# Shaping a minibinder against a bacterial histone deacetylase

Let's begin with the surface our binder covers. It belongs to a histone deacetylase from Terrihalobacillus insolitus, and it combines a helix bearing leucines and glutamates, the long loop that follows, and parts of neighboring strands. Greasy and charged side chains lie close together here.

Here is the target: MTEDQTEYVWYASYGSNLCEERFLCYILGGRPPGSAESEVGARDKTLPRDSQPVKFKFPLYFTGYSSRWGGGGAVIGLTEPESEETLGRMFLITKEQFVDVVRQENGIDDFEIDFEKVIKNKSFVMQESFYGNIVYTGDCEGYPIFTFTSYRDMKDNEISIPSESYLKMLIRGYQETFDLTNKEIAEYLIIKPGVQGHYTKDRLMNLISD

And here is the starting minibinder, 69 residues long: MIKVTLEKFDGKYYLMYIDSENGTVLGAVKDKEGKIAKFKSLEDMKKRAPKLFKENDLDQDDLEELKKL

Predicted complex (target, then binder):
């Protein structure tokens, strides 16, 4: 009980890692479909013990620039209330695996996480890097739930347009995780900052229809 | 020694490299493009595994064990 629960955590994704094929590249290594880069994977190559859908009350938006995908990356705002839930998927993995996912996401080989500090404060900026803010959102089945987002507040980040290849990964993730139609997925995405005003519902539906 | 075994996650199958002495998972079998090999069923795995074993120069004894599943 105690050893198993202190070593395992839920990693909750709200972006491309909802897509299992994409996420497993961070564990096993490999090149995600549509990515310009290959991932080295985690030190521990053990497959996740479980996965399940999760929803967040933090708004999803797009900012910055991802060399992997060629556009804005998905982040959540921690200080902005949201009346609509952000769709996610969480994976039961070890603390070491979670750190390795964060290292790869930030491109920082020696990124470290003080999990107790994150739980105490609900979030803590471990590094001033794109995904350097580690967030604790609660517990499920006796394991803490962690995610990561921008070191900057939503108000301080400029909105960026996500690439079509990145959106394809998100859409695949939503299809895999939730029983949603392409229309429902397009309706979800079309209102998000970065997508709104730059894509149409028809364009979004056509990214995934073939 | 390194063995190739079958593992299941989220309704899909993967071929994994395992250190047979201590059970340590060393990684997953990939295709020639470097993509993680994923199978929808045991039947799919048995159909595609021979080519993957040849491409990765893997132990035929492990392939014969997989065919028994």
């Amino acid at each position: 009980m105690t050893e198993d629960q202190t070593e395992y955590v839920w990693y909750a994704s709200y972006g491309s890692n909802l897509c299992e094929e994409r996420f497993l590249c961070y564990i096993l290594g490999g090149r995600p479909p549509g990515s310009a880069e290959s991932e080295v994977g985690a030190r521990d190559k053990t497959l996740p013990r479980d996965s399940q859908p999760v929803k967040f009350k933090f708004p999803l938006y797009f900012t910055g620039y991802s060399s992997r995908w060629g556009g804005g990356g998905a982040v959540i705002g921690l200080t902005e209330p949201e009346s609509e839930e952000t769709l996610g998927r969480m994976f039961l993995i070890t603390k070491e695996q979670f750190v390795d996912v964060v290292r790869q996401e930030n491109g920082i080989d020696d990124f470290e996480i003080d999990f107790e500090k994150v739980i105490k404060n609900k979030s803590f900026v471990m590094q001033e890097s794109f995904y350097g803010n580690i967030v604790y959102t609660g517990d499920c089945e006796g394991y803490p739930i962690f995610t990561f987002t921008s070191y900057r507040d939503m108000k301080d980040n400029e909105i960026s347009i996500p690439s079509e290849s990145y959106l394809k990964m998100l859409i695949r993730g939503y299809q895999e995780t939730f029983d949603l139609t392409n229309k429902e997925i397009a309706e979800y995405l079309i209102i998000k900052p970065g997508v709104q005003g730059h894509y149409t519902k028809d364009r979004l539906m056509n990214l995934i229809s073939d | 020694m390194i063995k190739v075994t079958l593992e299941k996650f989220d309704g899909k199958y993967y071929l994994m490299y395992i250190d047979s002495e201590n059970g340590t998972v060393l990684g997953a079998v990939k295709d020639k493009e470097g993509k993680i090999a994923k199978f929808k069923s045991l039947e799919d795995m048995k159909k595609r595994a021979p080519k993957l074993f040849k491409e990765n120069d893997l132990d035929q004894d492990d392939l014969e064990e997989l065919k028994k599943l």

Every structure and outcome we discuss is a computational prediction, and none comes from an assay.

In the starting model, binder Phe9 nestles among target Glu20, Leu47, Pro48, Asp50, Ser51 and Phe91. Binder Tyr14 hydrogen-bonds to target Glu20, and binder Ile36 leans on target Leu24 and Leu28. Salt bridges join binder Asp10 to target Arg89, and binder Lys35 to target Glu21. At each step we alter the running best and compare the result with it.

## T24S

We start with T24S, and the design ranks better. The substitution removes a methyl group from a binder loop while keeping the hydroxyl. Neither threonine nor serine makes a lasting contact with the target, so the contacts don't explain the gain. We carry Ser24 forward.

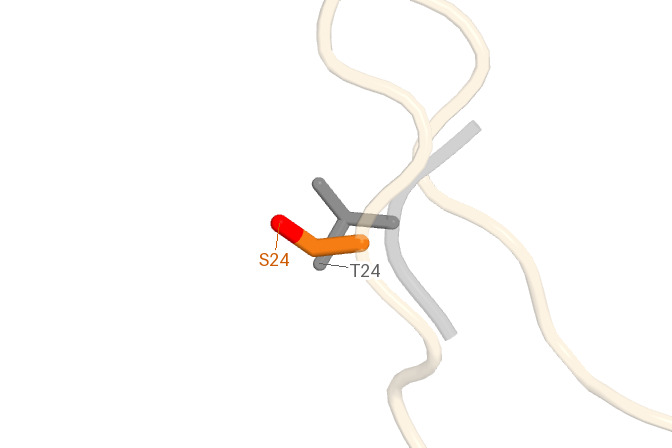
The T24S substitution, with the old side chain gray and the new one orange; target residues, blue in the close-ups, are too distant to appear here. Only one of the repeated predictions is pictured each time, with dashes for its possible hydrogen bonds; a bond that most other predictions lack is treated as absent in the text.

## I36E

Next is I36E, which the calculation strongly disfavors. In the running best, Ile36 reaches from a binder loop to target Leu28. With glutamate there, the binder can no longer be placed reliably on the target. The likely problem is that a carboxylate gives up water to lie against a leucine and gets nothing in return. We keep isoleucine.

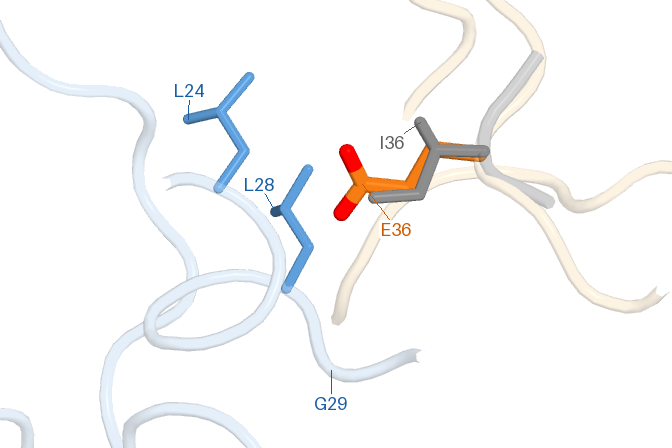
I36E laid onto the earlier design's pose, beside target Leu24, Leu28 and Gly29.

## L26V

With L26V, in the binder's third strand, the design ranks worse. Leucine only grazes target Lys45, and the shorter, branched valine does the same. The contacts offer no explanation, and Leu26 stays.

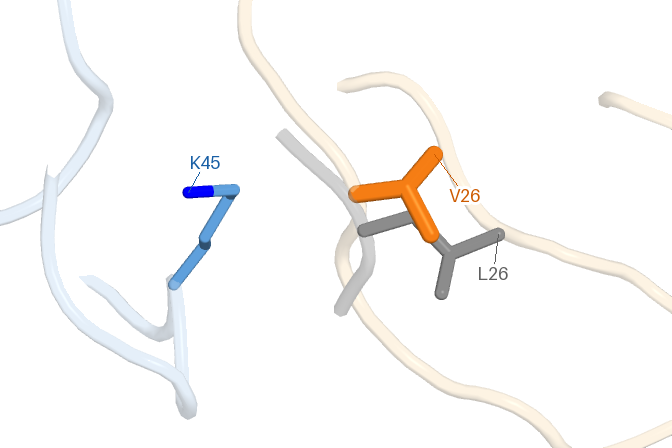
The L26V substitution near target Lys45.

## A28L

Further along that strand comes A28L, and the design is predicted to bind much more weakly. Binder Ala28 rests its methyl group against target Leu28, whereas the leucine variant has no dependable docked arrangement. Both side chains are hydrophobic, so size is the probable issue: a gap that suits a methyl may not admit a leucine. We retain alanine.

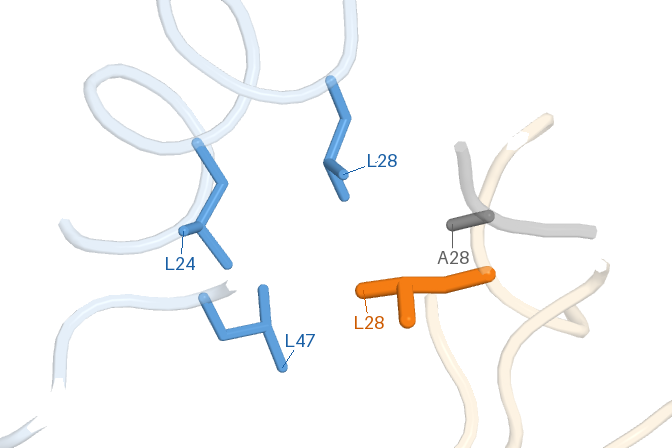
The binder's A28L substitution, with target Leu24, Leu28 and Leu47.

## F9Y

In the first strand we try F9Y, and the modelled interface deteriorates. Of the target residues around binder Phe9, tyrosine keeps Glu20 and Pro48 but loses Leu47, Asp50, Ser51 and Phe91. Its added hydroxyl needs both room and a polar partner, which may stop the ring from settling in. Phenylalanine remains.

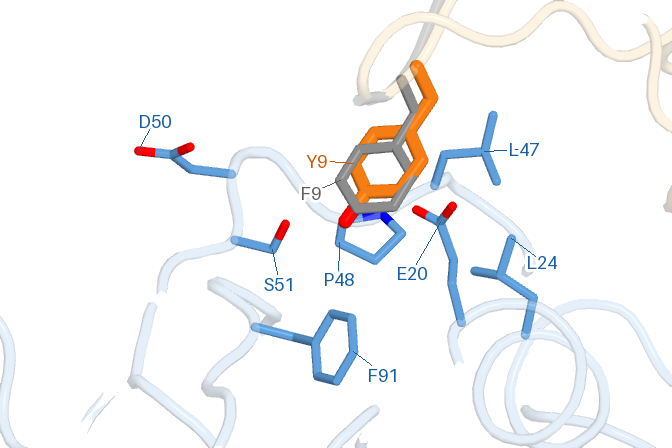
F9Y among target Glu20, Leu24, Leu47, Pro48, Asp50, Ser51 and Phe91.

## F9W and V25A

This step pairs F9W with the loop substitution V25A, and together they rank worse. Tryptophan keeps most of phenylalanine's neighbors, adds target Leu24 and hydrogen-bonds to the backbone of target Pro48, but loses Asp50 and Ser51. Binder Ala25 still meets target Lys45, though it no longer reaches Thr46.

Other contacts shift too. Binder Glu7 picks up target Leu47 as binder Tyr14 lets it go, and binder Met16 and Lys30 engage target Leu28. So new contacts don't guarantee a better design. We can't assign the loss to either substitution, and we keep neither.

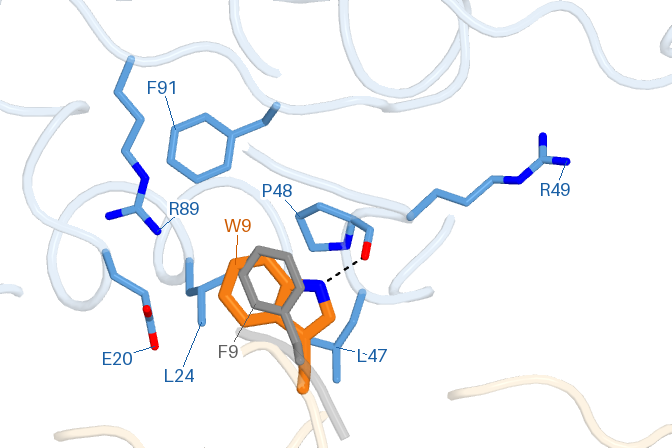
F9W with target Glu20, Leu24, Leu47, Pro48, Arg49, Arg89 and Phe91.

## K35D

Now we reverse a charge in a binder loop with K35D, and the calculation favors it. Lysine forms a salt bridge with target Glu21, while aspartate puts a negative charge beside that same glutamate. Binder Ala28 also loses touch with target Leu28. Exposed salt bridges are often worth little because water competes for both partners, but these contacts don't account for an improvement. Asp35 joins the running best.

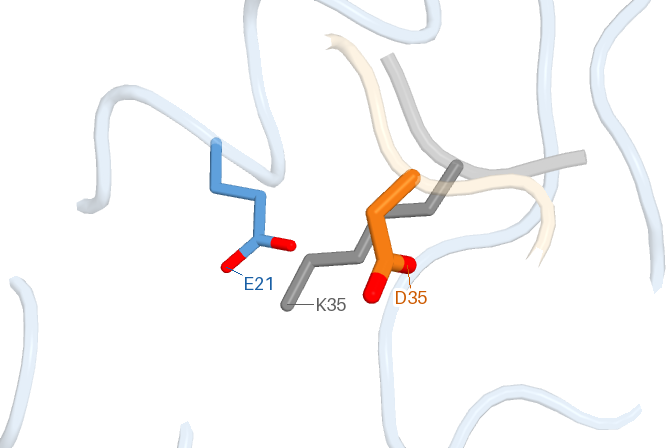
The K35D substitution next to target Glu21.

## D35F

At the same position we make D35F, and the design is predicted to bind far more tightly. The like-charge pairing with target Glu21 disappears, and the ring lies against Arg31 and Pro32 in the target's loop. Proline rings and arginine side chains both offer good surfaces for an aromatic group.

Meanwhile, binder Ala28 regains target Leu28, and binder Lys30 hydrogen-bonds to that leucine's backbone and touches target Gly29. Plausibly the ring helps seat this whole edge of the binder. We carry Phe35 forward.

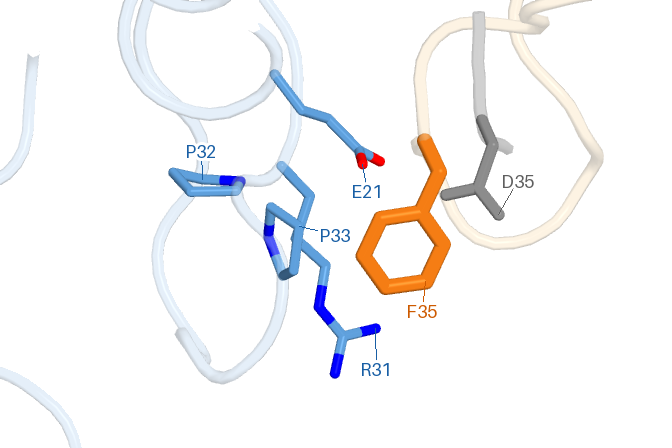
D35F with target Glu21, Arg31, Pro32 and Pro33.

## F35P

Staying there, we try F35P, which ranks far worse. Proline gives up target Arg31 and Pro32 and merely brushes Glu21. Binder Lys30 loses its hold on target Leu28 and Gly29, and binder Asp10 no longer rests against target Glu20. Proline probably lacks the reach of the aromatic ring, and it may also bend the loop unfavorably. Phe35 stays.

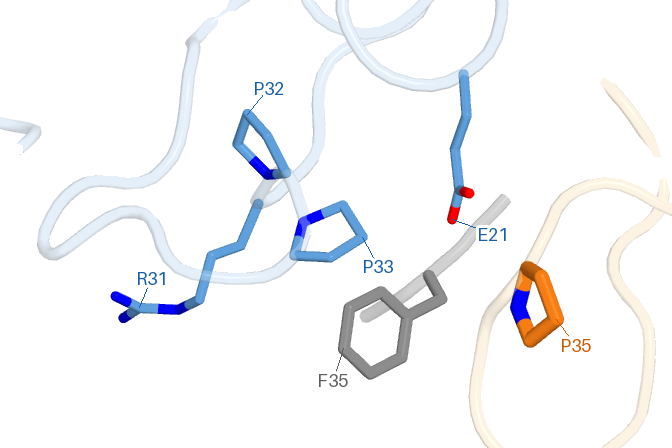
F35P beside target Glu21, Arg31, Pro32 and Pro33.

## F9E

Back in the first strand, F9E is expected to hurt badly. In the running best, binder Phe9 touches target Glu20, Leu24, Leu47, Pro48, Asp50 and Phe91. The glutamate variant yields no trustworthy pose. That makes chemical sense, since the site's hydrophobic residues would solvate a charge poorly and its acids would repel a negative one. We set the substitution aside.

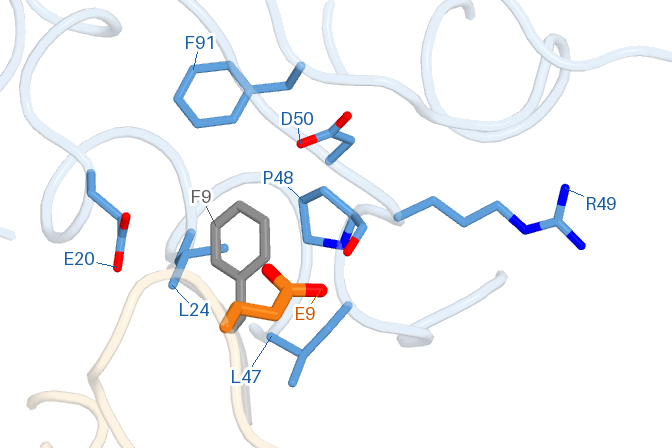
F9E laid onto the earlier design's pose, among target Glu20, Leu24, Leu47, Pro48, Arg49, Asp50 and Phe91.

## F9Y alongside Phe35

We revisit F9Y with binder Phe35 in place, and it ranks far worse than the running best. Tyrosine holds target Glu20, Leu24, Leu47 and Pro48 but again loses Asp50 and Phe91. Binder Tyr14 drops its hydrogen bond to target Glu20, and binder Val25 leaves target Thr46, although binder Met16 gains target Leu28. In both backgrounds, then, the site seems to accommodate the hydroxyl poorly. We keep Phe9.

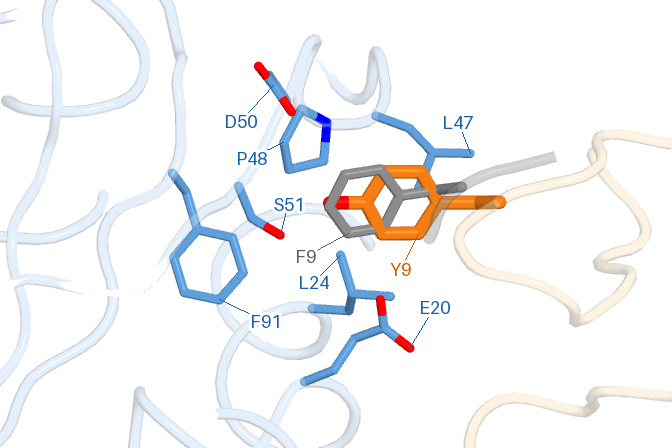
F9Y surrounded by target Glu20, Leu24, Leu47, Pro48, Asp50, Ser51 and Phe91.

## V4I and K38V

This step combines V4I in the first strand with K38V in a loop, and the modelled interface improves. Binder position 4 makes no persistent target contact before or after. Binder Lys38 has a salt bridge to target Glu21, which valine gives up without replacing it. Once more a design improves while losing a lysine paired with Glu21, yet the contacts don't say why, and neither substitution can claim the credit alone. Both go forward.

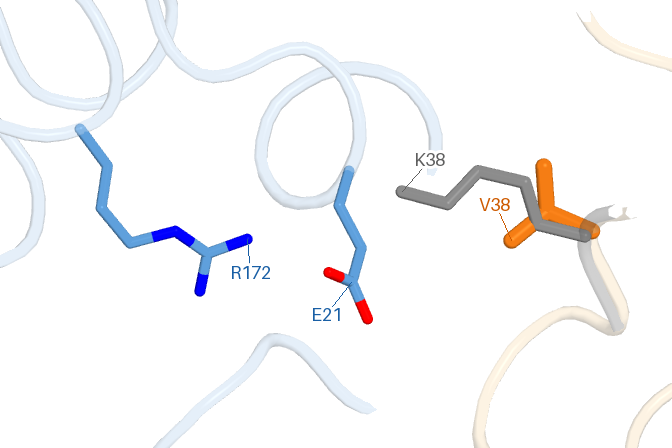
The K38V substitution, with target Glu21 and Arg172.

## G34F

Next comes G34F, and it is heavily disfavored by the calculation. In the binder's loop, Gly34 makes a backbone-to-backbone hydrogen bond with target Arg31. With phenylalanine, no convincing placement of the binder emerges. Glycine allows close approach and unusual backbone angles, and a bulky ring could spoil either. Gly34 remains.

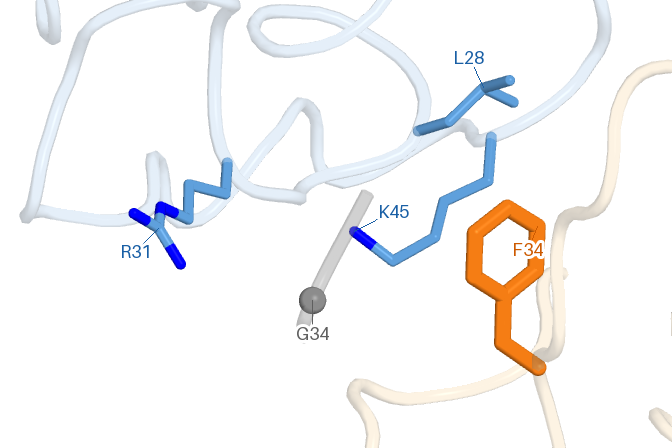
G34F laid onto the earlier design's pose, near target Leu28, Arg31 and Lys45.

## K12E and Y14N

In the second strand we make K12E and Y14N together, and predicted binding is far weaker. Binder Lys12 forms a salt bridge with target Glu20, while binder Tyr14 hydrogen-bonds to that glutamate and lies against target Leu24 and Leu47. The variant's position on the target is uncertain. Glutamate may repel Glu20, and asparagine is probably too short and polar to cover the leucines, but we can't separate these effects. Neither substitution is kept.

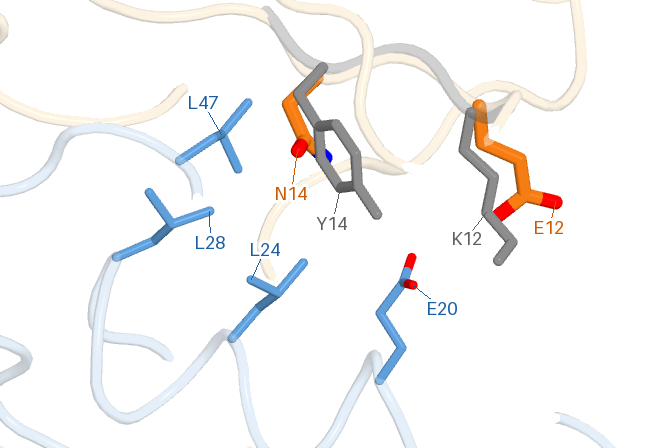
K12E and Y14N laid onto the earlier design's pose, with target Glu20, Leu24, Leu28 and Leu47.

## I4V and S24T

Now I4V and S24T restore two starting residues, and the ranking is essentially unchanged. Neither binder position has a stable target contact in either form. This hints that K38V matters more than V4I in their shared step, although changing position 24 as well clouds the comparison. The running best keeps Ile4 and Ser24.

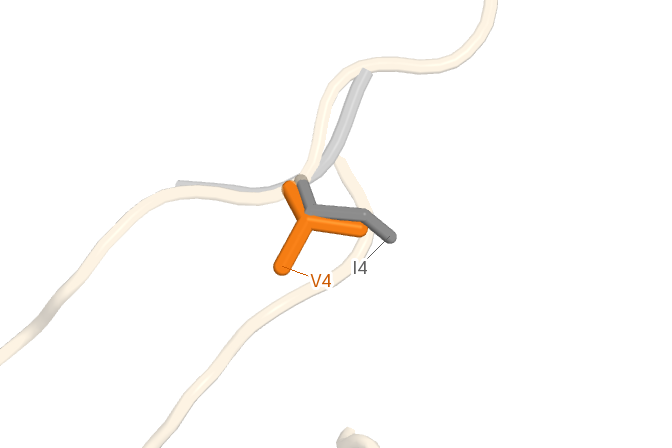
The I4V substitution, with no target residue near enough to draw.

## V25D

With V25D, in a binder loop, the modelled interface deteriorates sharply. Like valine, aspartate sits against target Lys45 and Thr46. It even adds a hydrogen bond to Thr46, while binder Met16 gains target Leu28. The contacts alone don't explain the loss; perhaps partly burying a charge costs more than the hydrogen bond repays. We keep Val25.

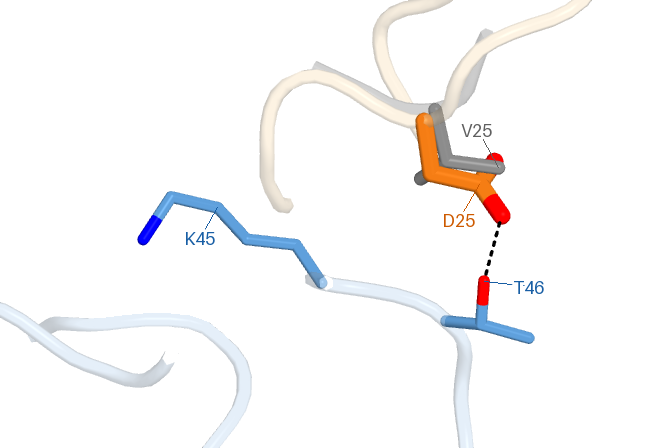
V25D against target Lys45 and Thr46.

## The design with V4I, T24S, K35F and K38V

Our best design overall is: MIKITLEKFDGKYYLMYIDSENGSVLGAVKDKEGFIAVFKSLEDMKKRAPKLFKENDLDQDDLEELKKL

It ranks far better than the start, and its interface is predicted with confidence. The standout gain comes with phenylalanine at position 35, reached by way of aspartate.

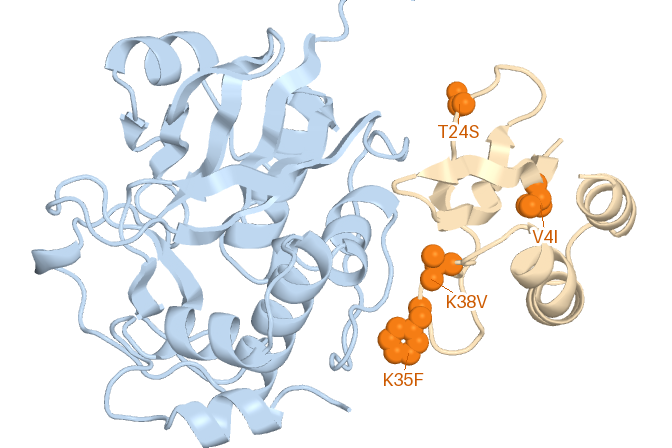
The whole final complex, with the target pale blue, the binder pale orange and the side chains that differ from the start as orange spheres.

So what does this target want from a binder? The predictions favor phenylalanine at binder position 9, in the site lined by target Leu47, Pro48 and Phe91, and another at 35, against target Arg31 and Pro32. Around target Leu28, they favor a small alanine at binder position 28 and a hydrophobic isoleucine at 36. They also favor glycine at 34 to meet the target's backbone, valine at 25, and binder Lys12 and Tyr14, tested only as a pair, facing target Glu20. Salt bridges to target Glu21 appear dispensable.

What the predictions steer us away from is negative charge at binder positions 9, 25 and 36, added bulk at 28 and 34, tyrosine at 9, valine at 26 and proline at 35.